Reshaping an antibody Fv against a Streptomyces ABM domain

The target is an ABM domain-containing protein from Streptomyces, or possibly one domain of it: MTSGFALVARFELRDEAGADAFDALVEQMLADVKVHEPGALAYIVHTVPDEPLTRIFYELYEDQAAFDRHQEQPHAQYFLTESEQHTCSLHVTFLRPDAGKTRW

The starting binder is an antibody Fv, made of heavy-chain and light-chain variable domains: VH: EVQLVESGGGLVQPGGSLRLSCAASGFTLSSFYIHWVRQAPGKGLEWVASIKPSKGITSYADSVKGRFTISADTSKNTAYLQMNSLRAEDTAVYYCARGNLLFDMADGGDGIALYYWGQGTLVTVSS VL: DIQMTQSPSSLSASVGDRVTITCRASQSTSSNVAWYQQKPGKAPKLLIYSDELLRSGVPSRFSGSRSGTDFTLTISSLQPEDFATYYCQQNYNGILTFGQGTKVEIK

Backbone model:
Amino acid sequence: MTSGFALVARFELRDEAGADAFDALVEQMLADVKVHEPGALAYIVHTVPDEPLTRIFYELYEDQAAFDRHQEQPHAQYFLTESEQHTCSLHVTFLRPDAGKTRW
Amino acid sequence: EVQLVESGGGLVQPGGSLRLSCAASGFTLSSFYIHWVRQAPGKGLEWVASIKPSKGITSYADSVKGRFTISADTSKNTAYLQMNSLRAEDTAVYYCARGNLLFDMADGGDGIALYYWGQGTLVTVSS
Amino acid sequence: DIQMTQSPSSLSASVGDRVTITCRASQSTSSNVAWYQQKPGKAPKLLIYSDELLRSGVPSRFSGSRSGTDFTLTISSLQPEDFATYYCQQNYNGILTFGQGTKVEIK
């Protein structure tokens, strides 16, 4: 996997009601990613044990252009815009895919 | 299509005032940082001011603090730069520009890049 | 405030040449750098963000890198459309700072 483009996004959410609203927005956005973005090879949202207000996104794109196209999608922009009110902090770490195995 | 269109430039005397507008289309302005960047004739780019309307965050270059005010009217999807006490060195083409939503939301705000630019509007401050 | 010192201020090159432009930040920070291309009478265009990531639609002959406080833009094989002025830019604590610019001219 020498040409992929990946990132991890860590969201810290304000409270449990905000986390529920955030999760509903995620559900909407993922439905659109699945239909419209074949270049998104993995888009996995994680809860974290013992951290009920944390969500970690792992995103793998076929290349950087696919990531850039994702960022311009209406569903991606809507998700970020609407989730801002529920988010205390967001940290993004870019990754270079090196080696791996996947089965989902 | 994302577009930014500046207007309101012109000729003004030193000490005068001018208000620039940056009309946005193709996106909702409120969650983005909107920036003003100027370029004096034959010179490089100089950042002037930034606003993130959803958070009420503003910042200014030292050269314009106390004289310029950046604002936004989200109902009109437009940002403004009110320029007071204008000086000859404020003569420039003024661009508005928009960042990227993900980086505009991410903590720190460091690494902001200007993804979209308007065509610019010329401000000339001359006697 | 961080100052961005860009070098060279101008260069002449032929189509096909490898071109390197450098920016140096006055202070060490964790902040990332963006690179812009500007042609006469036009607004700047973003080429590279986050030190090394290409904006969508930017040709792969453009690349960026970082070493400490030194940031580099490279054009691996210069094309006729690449004759322009290039600017680096850093954002730190809400303050944006541009380099002075590098004019790339045809030899």

The site spans target helices, which carry Gln64, Phe67, Asp68, Gln71, Glu72, Gln77, Leu80 and Glu84, and strands, which carry Leu90, Val92 and Phe94. The antibody's CDR-H3 loop lies against the hydrophobic residues, CDR-H1 and CDR-H2 approach Glu84, and CDR-L2 reaches Gln64 and Asp68. Numbering runs sequentially along each chain.

All structures, and all verdicts on whether binding rises, falls or holds, come from computation rather than measurement. Each mutant is built on and compared with the baseline, the best design so far.

What does reversing a charge in CDR-H2 with heavy-chain p.Lys52Glu do? Predicted binding is far weaker, and the substitution is dropped. The lysine forms a salt bridge with target Glu84, whereas the mutant cannot be placed reliably on the target. Swapping an attraction for repulsion between carboxylates is the likely cause.

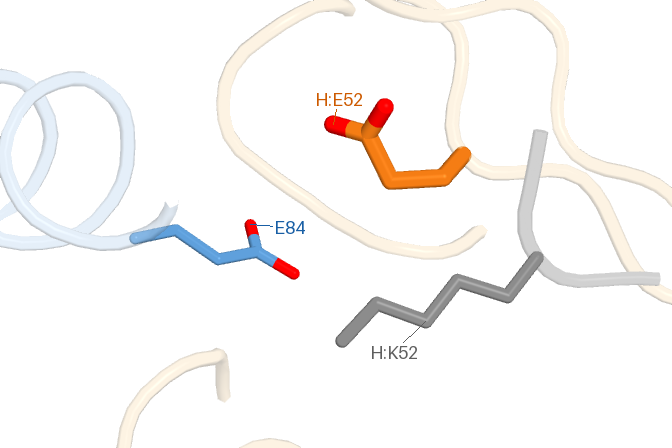
Heavy-chain p.Lys52Glu is shown with the old side chain in gray, the new one in orange and target Glu84 in blue. The close-ups each come from a single predicted structure, whose polar contacts are dashed; the text counts only contacts that most of the models share.

How does an aromatic ring fare in CDR-H3, with heavy-chain p.Leu102Phe? This mutant is less likely to bind, by the model, so leucine stays. Leucine nestles against target Phe67, Leu80 and Val92. Phenylalanine keeps these neighbors and also reaches His70 and Gln71, which suggests that fit matters more here than added contact.

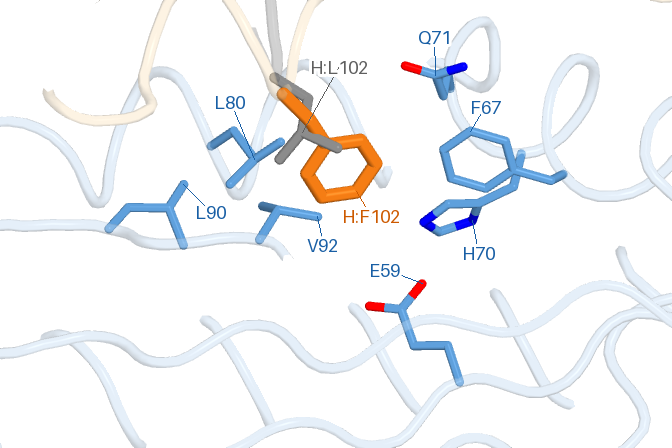
Heavy-chain p.Leu102Phe is shown among target Phe67, His70, Gln71, Leu80 and Val92.

What follows from exchanging one positive side chain for another with heavy-chain p.Lys55Arg? It is predicted to improve binding and joins the baseline. In CDR-H2, lysine merely rests against target Glu84, while arginine forms a salt bridge with it and a hydrogen bond to the Thr87 backbone. Both sit near the like charge of target Arg14. The new bonds may outweigh the loss of a hydrogen bond between heavy-chain Tyr116 and target Glu72.

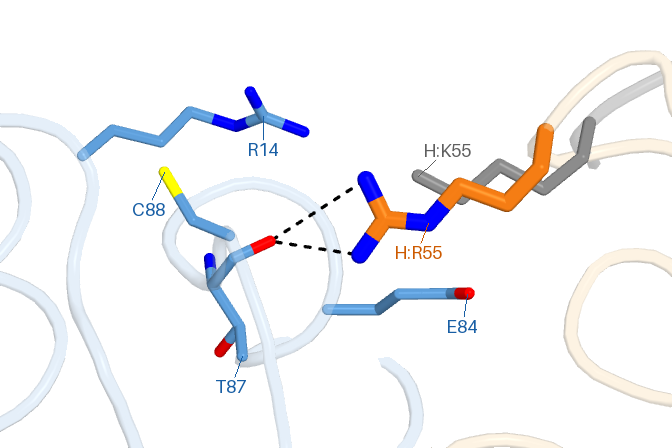
Heavy-chain p.Lys55Arg appears with target Arg14, Glu84, Thr87 and Cys88.

What does light-chain p.Arg55Glu do in CDR-L2? Predicted binding weakens, and the baseline stands. Neither side chain keeps a stable contact with the target, so direct contacts do not explain the result.

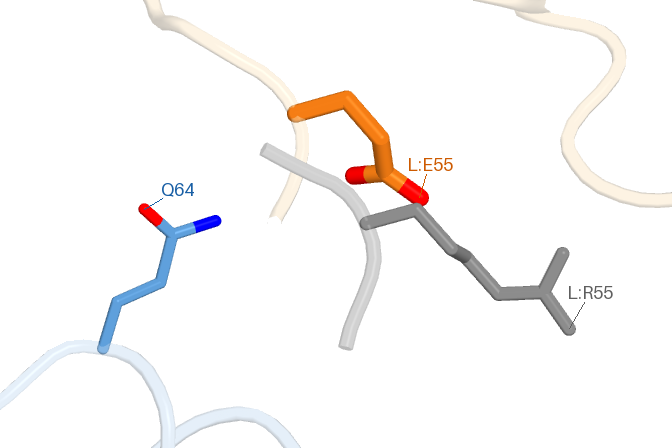
Light-chain p.Arg55Glu is drawn with target Gln64.

How does a ring bearing a hydroxyl fare, with heavy-chain p.Leu102Tyr? It is predicted to impair binding and is not kept. Tyrosine retains leucine's partners, reaches target Leu7 and hydrogen-bonds to Glu59 and His70. The antibody also shifts, and heavy-chain Ser31 trades target Glu84 for Thr81. Making room for the ring may cost more than the new bonds return.

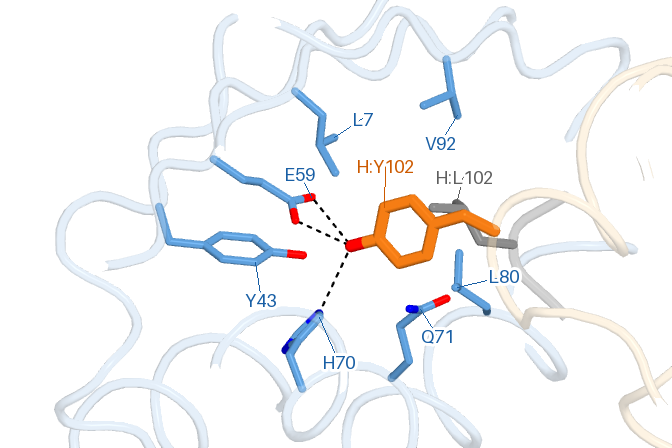
Heavy-chain p.Leu102Tyr is shown among target Leu7, Glu59, His70, Leu80 and Val92.

What happens when heavy-chain p.Asn100Arg and p.Leu102Tyr come together? The pair is far less likely to bind, by the model, and is discarded. Asparagine's hydrogen bond to target Gln71 gives way to an arginine that lies against Phe67 and Gln71 and forms a salt bridge with Asp68. Tyrosine again bonds to Glu59 and His70. The antibody moves, and light-chain Leu53 leaves target Phe5, perhaps because the enlarged CDR-H3 no longer seats well.

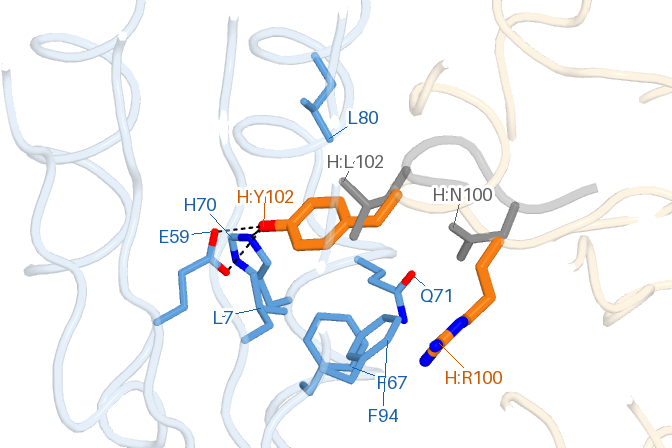
Heavy-chain p.Asn100Arg and p.Leu102Tyr appear with target Glu59, Phe67, His70 and Gln71.

And heavy-chain p.Asn100Arg alone? Predicted binding is weaker, so asparagine remains. Arginine forms salt bridges with target Asp68 and Glu72 but gives up the hydrogen bond to Gln71. A compact polar residue seems to suit this spot better than a long charged one. Each half of the preceding pair is thus unfavorable by itself.

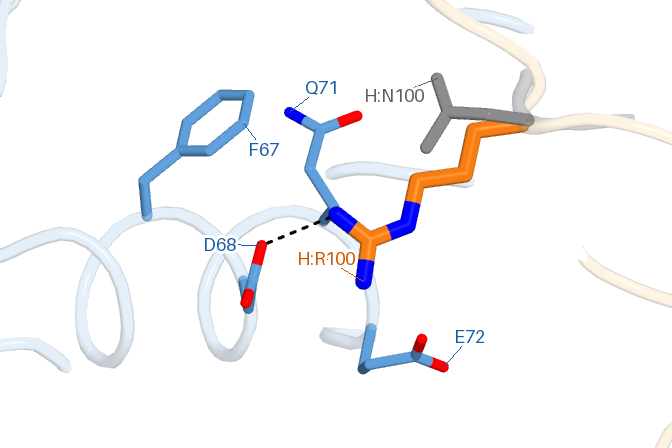
Heavy-chain p.Asn100Arg is drawn with target Phe67, Asp68, Gln71 and Glu72.

What comes of shortening a framework residue with light-chain p.Tyr49Asn? The substitution is predicted to impair binding and is set aside. In this baseline, tyrosine hydrogen-bonds to target Gln64. Asparagine makes no lasting contact, probably because it cannot reach, and the return of the bond between heavy-chain Tyr116 and target Glu72 does not compensate.

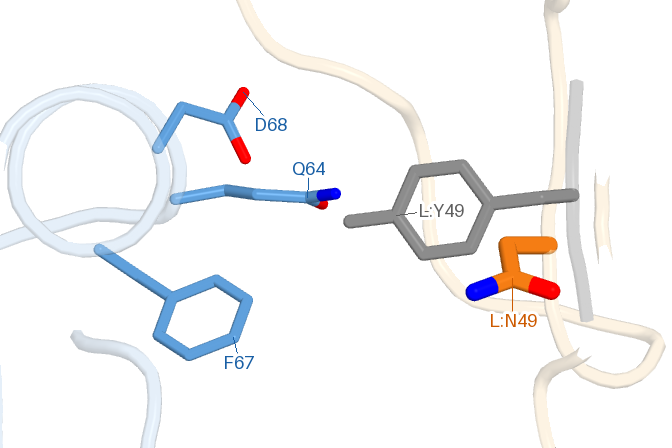
Light-chain p.Tyr49Asn is shown with target Gln64, Phe67 and Asp68.

What about enlarging a CDR-L2 residue with light-chain p.Ser56Tyr? By the model, binding becomes less likely, and serine stays. Serine touches target Asp68. Tyrosine touches both Ala65 and Asp68, and its backbone hydrogen-bonds to the latter. These added contacts leave the decline unexplained.

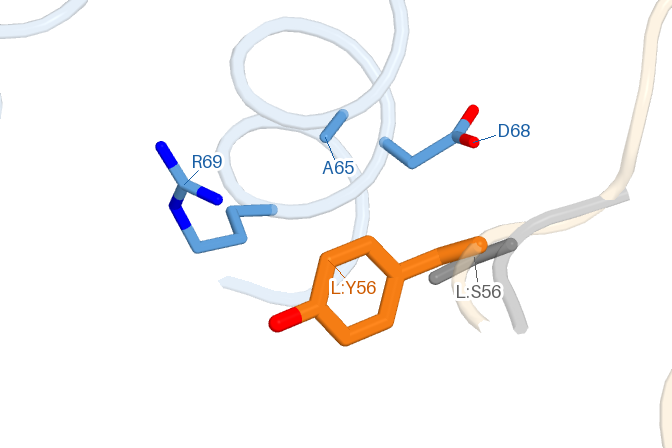
Light-chain p.Ser56Tyr appears with target Ala65, Asp68 and Arg69.

What does removing a CDR-H3 charge with heavy-chain p.Asp107Thr do? Predicted binding is stronger, and this mutant becomes the baseline. Aspartate lies against target Ser89 and shares a backbone hydrogen bond with Leu90, while threonine has no persistent contact. Elsewhere, heavy-chain Arg98 gains a salt bridge with target Glu72, heavy-chain Phe32 meets target Gln77, and heavy-chain Ser31 switches from target Glu84 to Thr81. Bonds from heavy-chain Ser54 to target Glu84 and from light-chain Glu52 to target Arg96 disappear. Releasing the strand may let the antibody settle better on the helices.

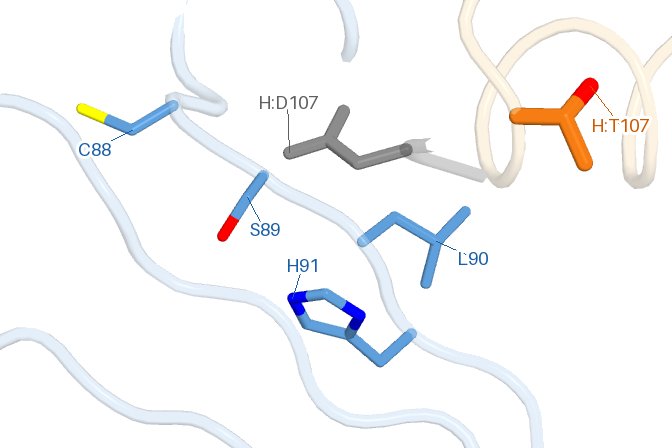
Heavy-chain p.Asp107Thr is drawn with target Cys88, Ser89, Leu90 and His91.

How does the hydrophobic substitution light-chain p.Ser56Leu fare? Predicted binding is about the same, and the baseline keeps serine. Leucine exchanges serine's contact with target Asp68 for one with Ala65, apparently an even trade.

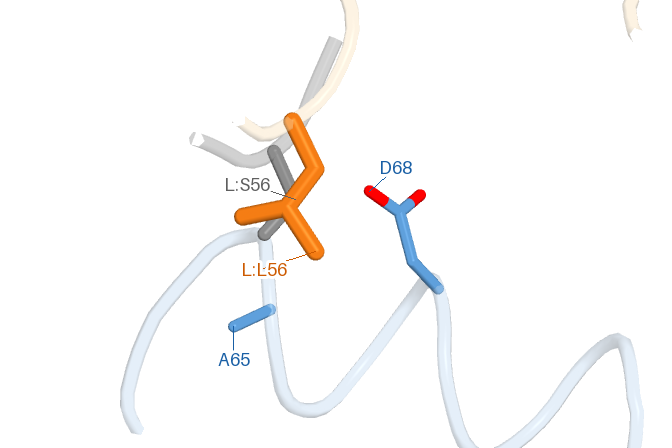
Light-chain p.Ser56Leu is shown with target Ala65 and Asp68.

What results from combining heavy-chain p.Arg55Leu with light-chain p.Arg55Glu? Together they are predicted to improve binding, and both enter the baseline. The heavy-chain leucine gives up the salt bridge with target Glu84 and only grazes that residue. The light-chain arginine just brushes target Gln64, while its replacement sits near the like charge of Asp68. These contacts do not account for the gain. The light-chain substitution was unfavorable on an earlier baseline, but neither is tested alone on this one, so the credit belongs to the pair.

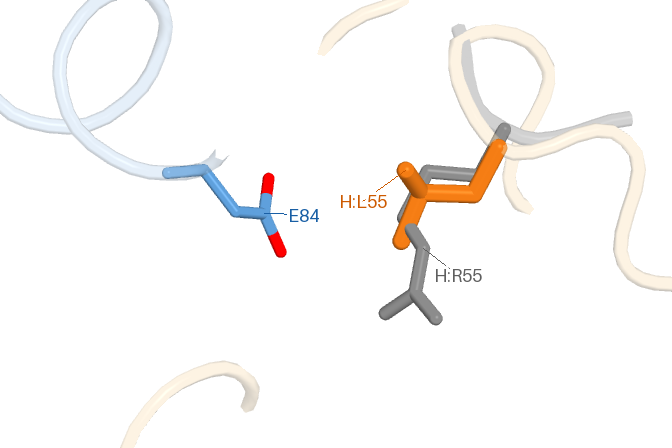
Heavy-chain p.Arg55Leu appears with target Glu84.

What happens when a CDR-H3 side chain turns polar, with heavy-chain p.Met105Gln? The mutant is less likely to bind, by the model, and is dropped. Methionine lies across target Leu80, Glu84 and Leu90. Glutamine still touches Glu84 and Leu90 but meets Leu80 through a hydrogen bond to its backbone. That bond probably fails to repay the cost of stripping water from an amide between leucines.

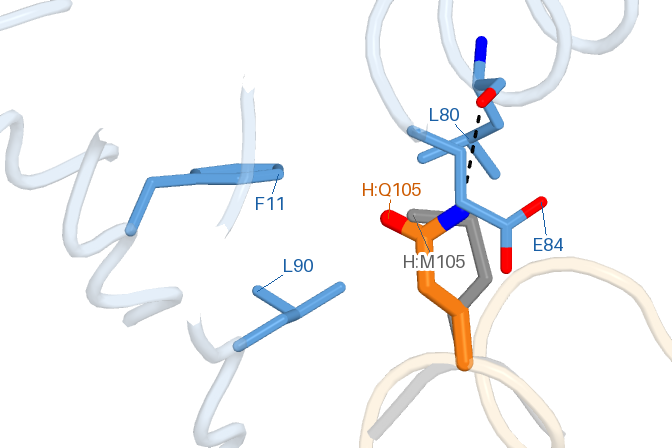
Heavy-chain p.Met105Gln is shown among target Phe11, Leu80, Glu84 and Leu90.

What does a positive charge do, introduced by heavy-chain p.Leu102Lys? Predicted binding is far weaker, and leucine is retained. Where leucine fits against target Phe67, Leu80 and Val92, the lysine mutant yields no dependable bound arrangement. Burying a charge on this oily surface is presumably too costly.

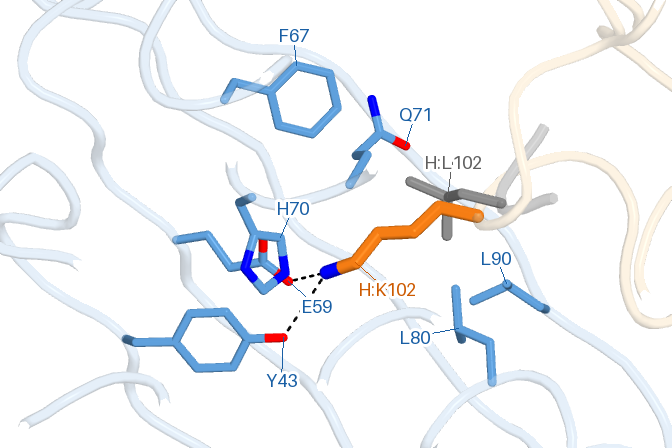
Heavy-chain p.Leu102Lys is drawn with target Glu59, Phe67, His70 and Leu80.

How do heavy-chain p.Tyr116Phe and light-chain p.Tyr49Pro fare together? They are predicted to impair binding severely, and neither is kept. In the baseline, the heavy-chain tyrosine touches target Glu72 and the light-chain tyrosine hydrogen-bonds to target Gln64. The mutant's placement is too uncertain to read contacts from. Proline removes that bonding group and may distort the framework, but the effects of the substitutions cannot be separated.

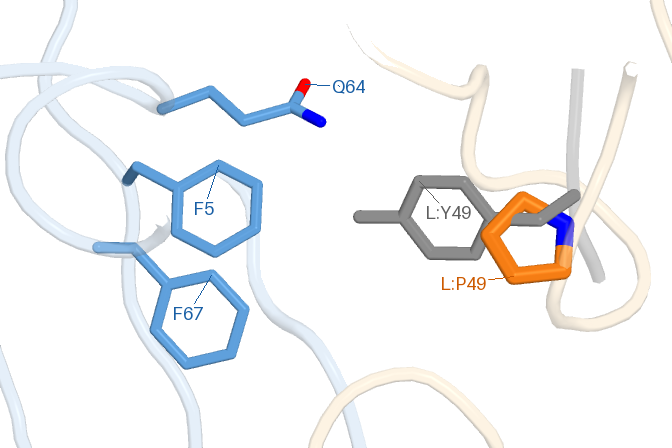
Light-chain p.Tyr49Pro appears with target Phe5, Gln64 and Phe67.

What about a polar ring in CDR-H3, with heavy-chain p.Leu101His? By the model, this mutant is far less likely to bind, so the baseline holds. Leucine rests on target Gln77 and Leu80, whereas histidine meets Leu80 and Thr81, and heavy-chain Met105 picks up target Thr87. Losing Gln77 and covering Leu80 with a more polar group may both contribute.

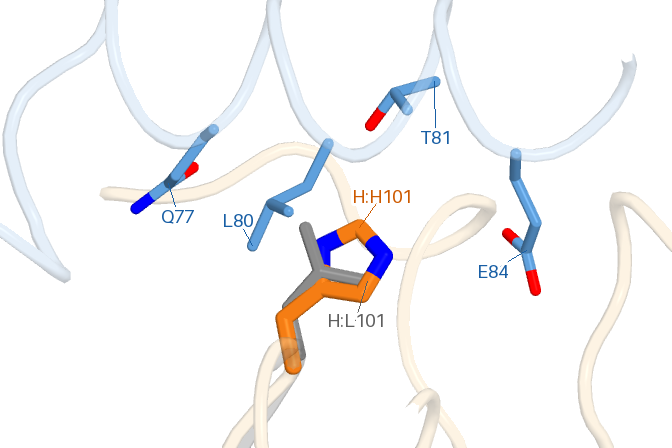
Heavy-chain p.Leu101His is shown with target Gln77, Leu80, Thr81 and Glu84.

What comes of pairing heavy-chain p.Asn100Ser with light-chain p.Asn91Tyr? Predicted binding is weaker, and both are set aside. Serine preserves the hydrogen bond to target Gln71, and the light-chain position, in CDR-L3, has no consistent target contact before or after. The contacts reveal neither the cause nor which substitution is responsible.

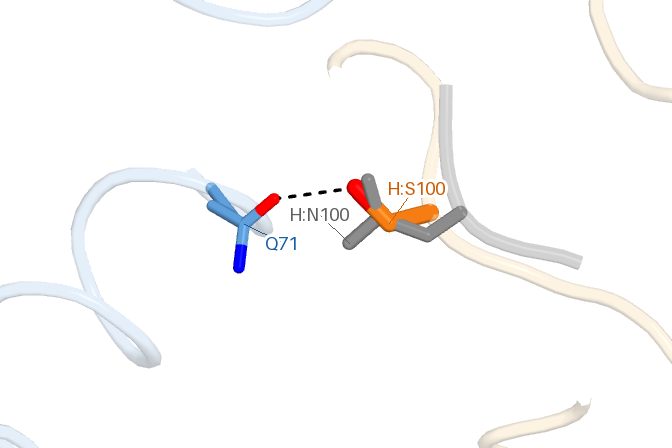
Heavy-chain p.Asn100Ser is drawn with target Gln71.

How does a longer polar side chain fare, with light-chain p.Ser56Gln? It is predicted to impair binding, and serine remains. In this baseline, serine hydrogen-bonds to target Asp68, while glutamine rests on Ala65 instead. The lost bond may matter, although leucine made a similar move without penalty on an earlier baseline, where serine only touched Asp68.

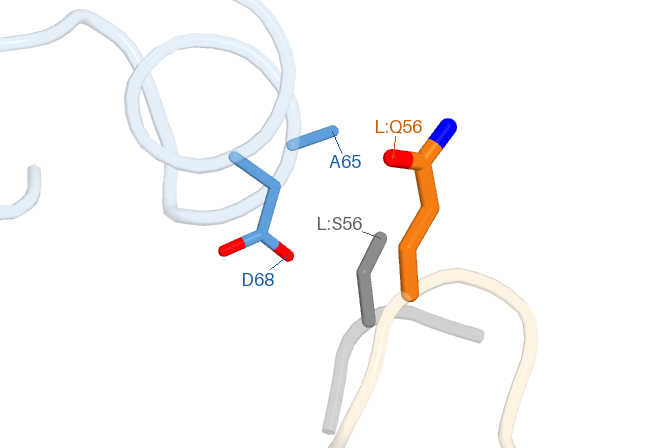
Light-chain p.Ser56Gln appears with target Ala65 and Asp68.

The best design overall carries heavy-chain p.Lys55Leu (by way of arginine), heavy-chain p.Asp107Thr and light-chain p.Arg55Glu. Its predicted binding is far stronger than that of the starting antibody, and its interface is modelled with confidence.

Its sequence is: VH: EVQLVESGGGLVQPGGSLRLSCAASGFTLSSFYIHWVRQAPGKGLEWVASIKPSLGITSYADSVKGRFTISADTSKNTAYLQMNSLRAEDTAVYYCARGNLLFDMATGGDGIALYYWGQGTLVTVSS VL: DIQMTQSPSSLSASVGDRVTITCRASQSTSSNVAWYQQKPGKAPKLLIYSDELLESGVPSRFSGSRSGTDFTLTISSLQPEDFATYYCQQNYNGILTFGQGTKVEIK

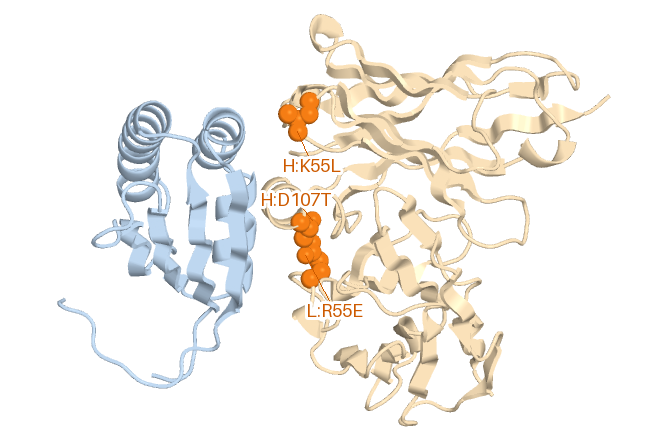
The whole final complex is shown with the target in pale blue, the binder in pale orange and the side chains that differ from the start as orange spheres.

Against this target, the predictions favor a hydrophobic CDR-H3 core. Heavy-chain Leu101, Leu102, Phe103, Met105 and Ala106 together cover target Phe67, Leu80, Leu90, Val92 and Phe94, with light-chain Leu53 also on Phe94. Of the side chains tried, leucine suits heavy-chain positions 101 and 102, and methionine suits 105.

Around that core, they favor well-placed polar partners: heavy-chain Lys52 and Arg98 for target Glu84 and Glu72, compact heavy-chain Asn100 for target Gln71, light-chain Tyr49 for target Gln64, and light-chain Ser56 for target Asp68, though leucine was tolerated there. Threonine is preferred to aspartate at heavy-chain 107, and heavy-chain Leu55 with light-chain Glu55 is favored as a pair.

The predictions argue against a negative charge at heavy-chain 52, polar or charged side chains in the core, and a short residue at light-chain 49. They also disfavor arginine at heavy-chain 100 and aromatic rings at heavy-chain 102 or light-chain 56, even though these larger side chains touch more of the target.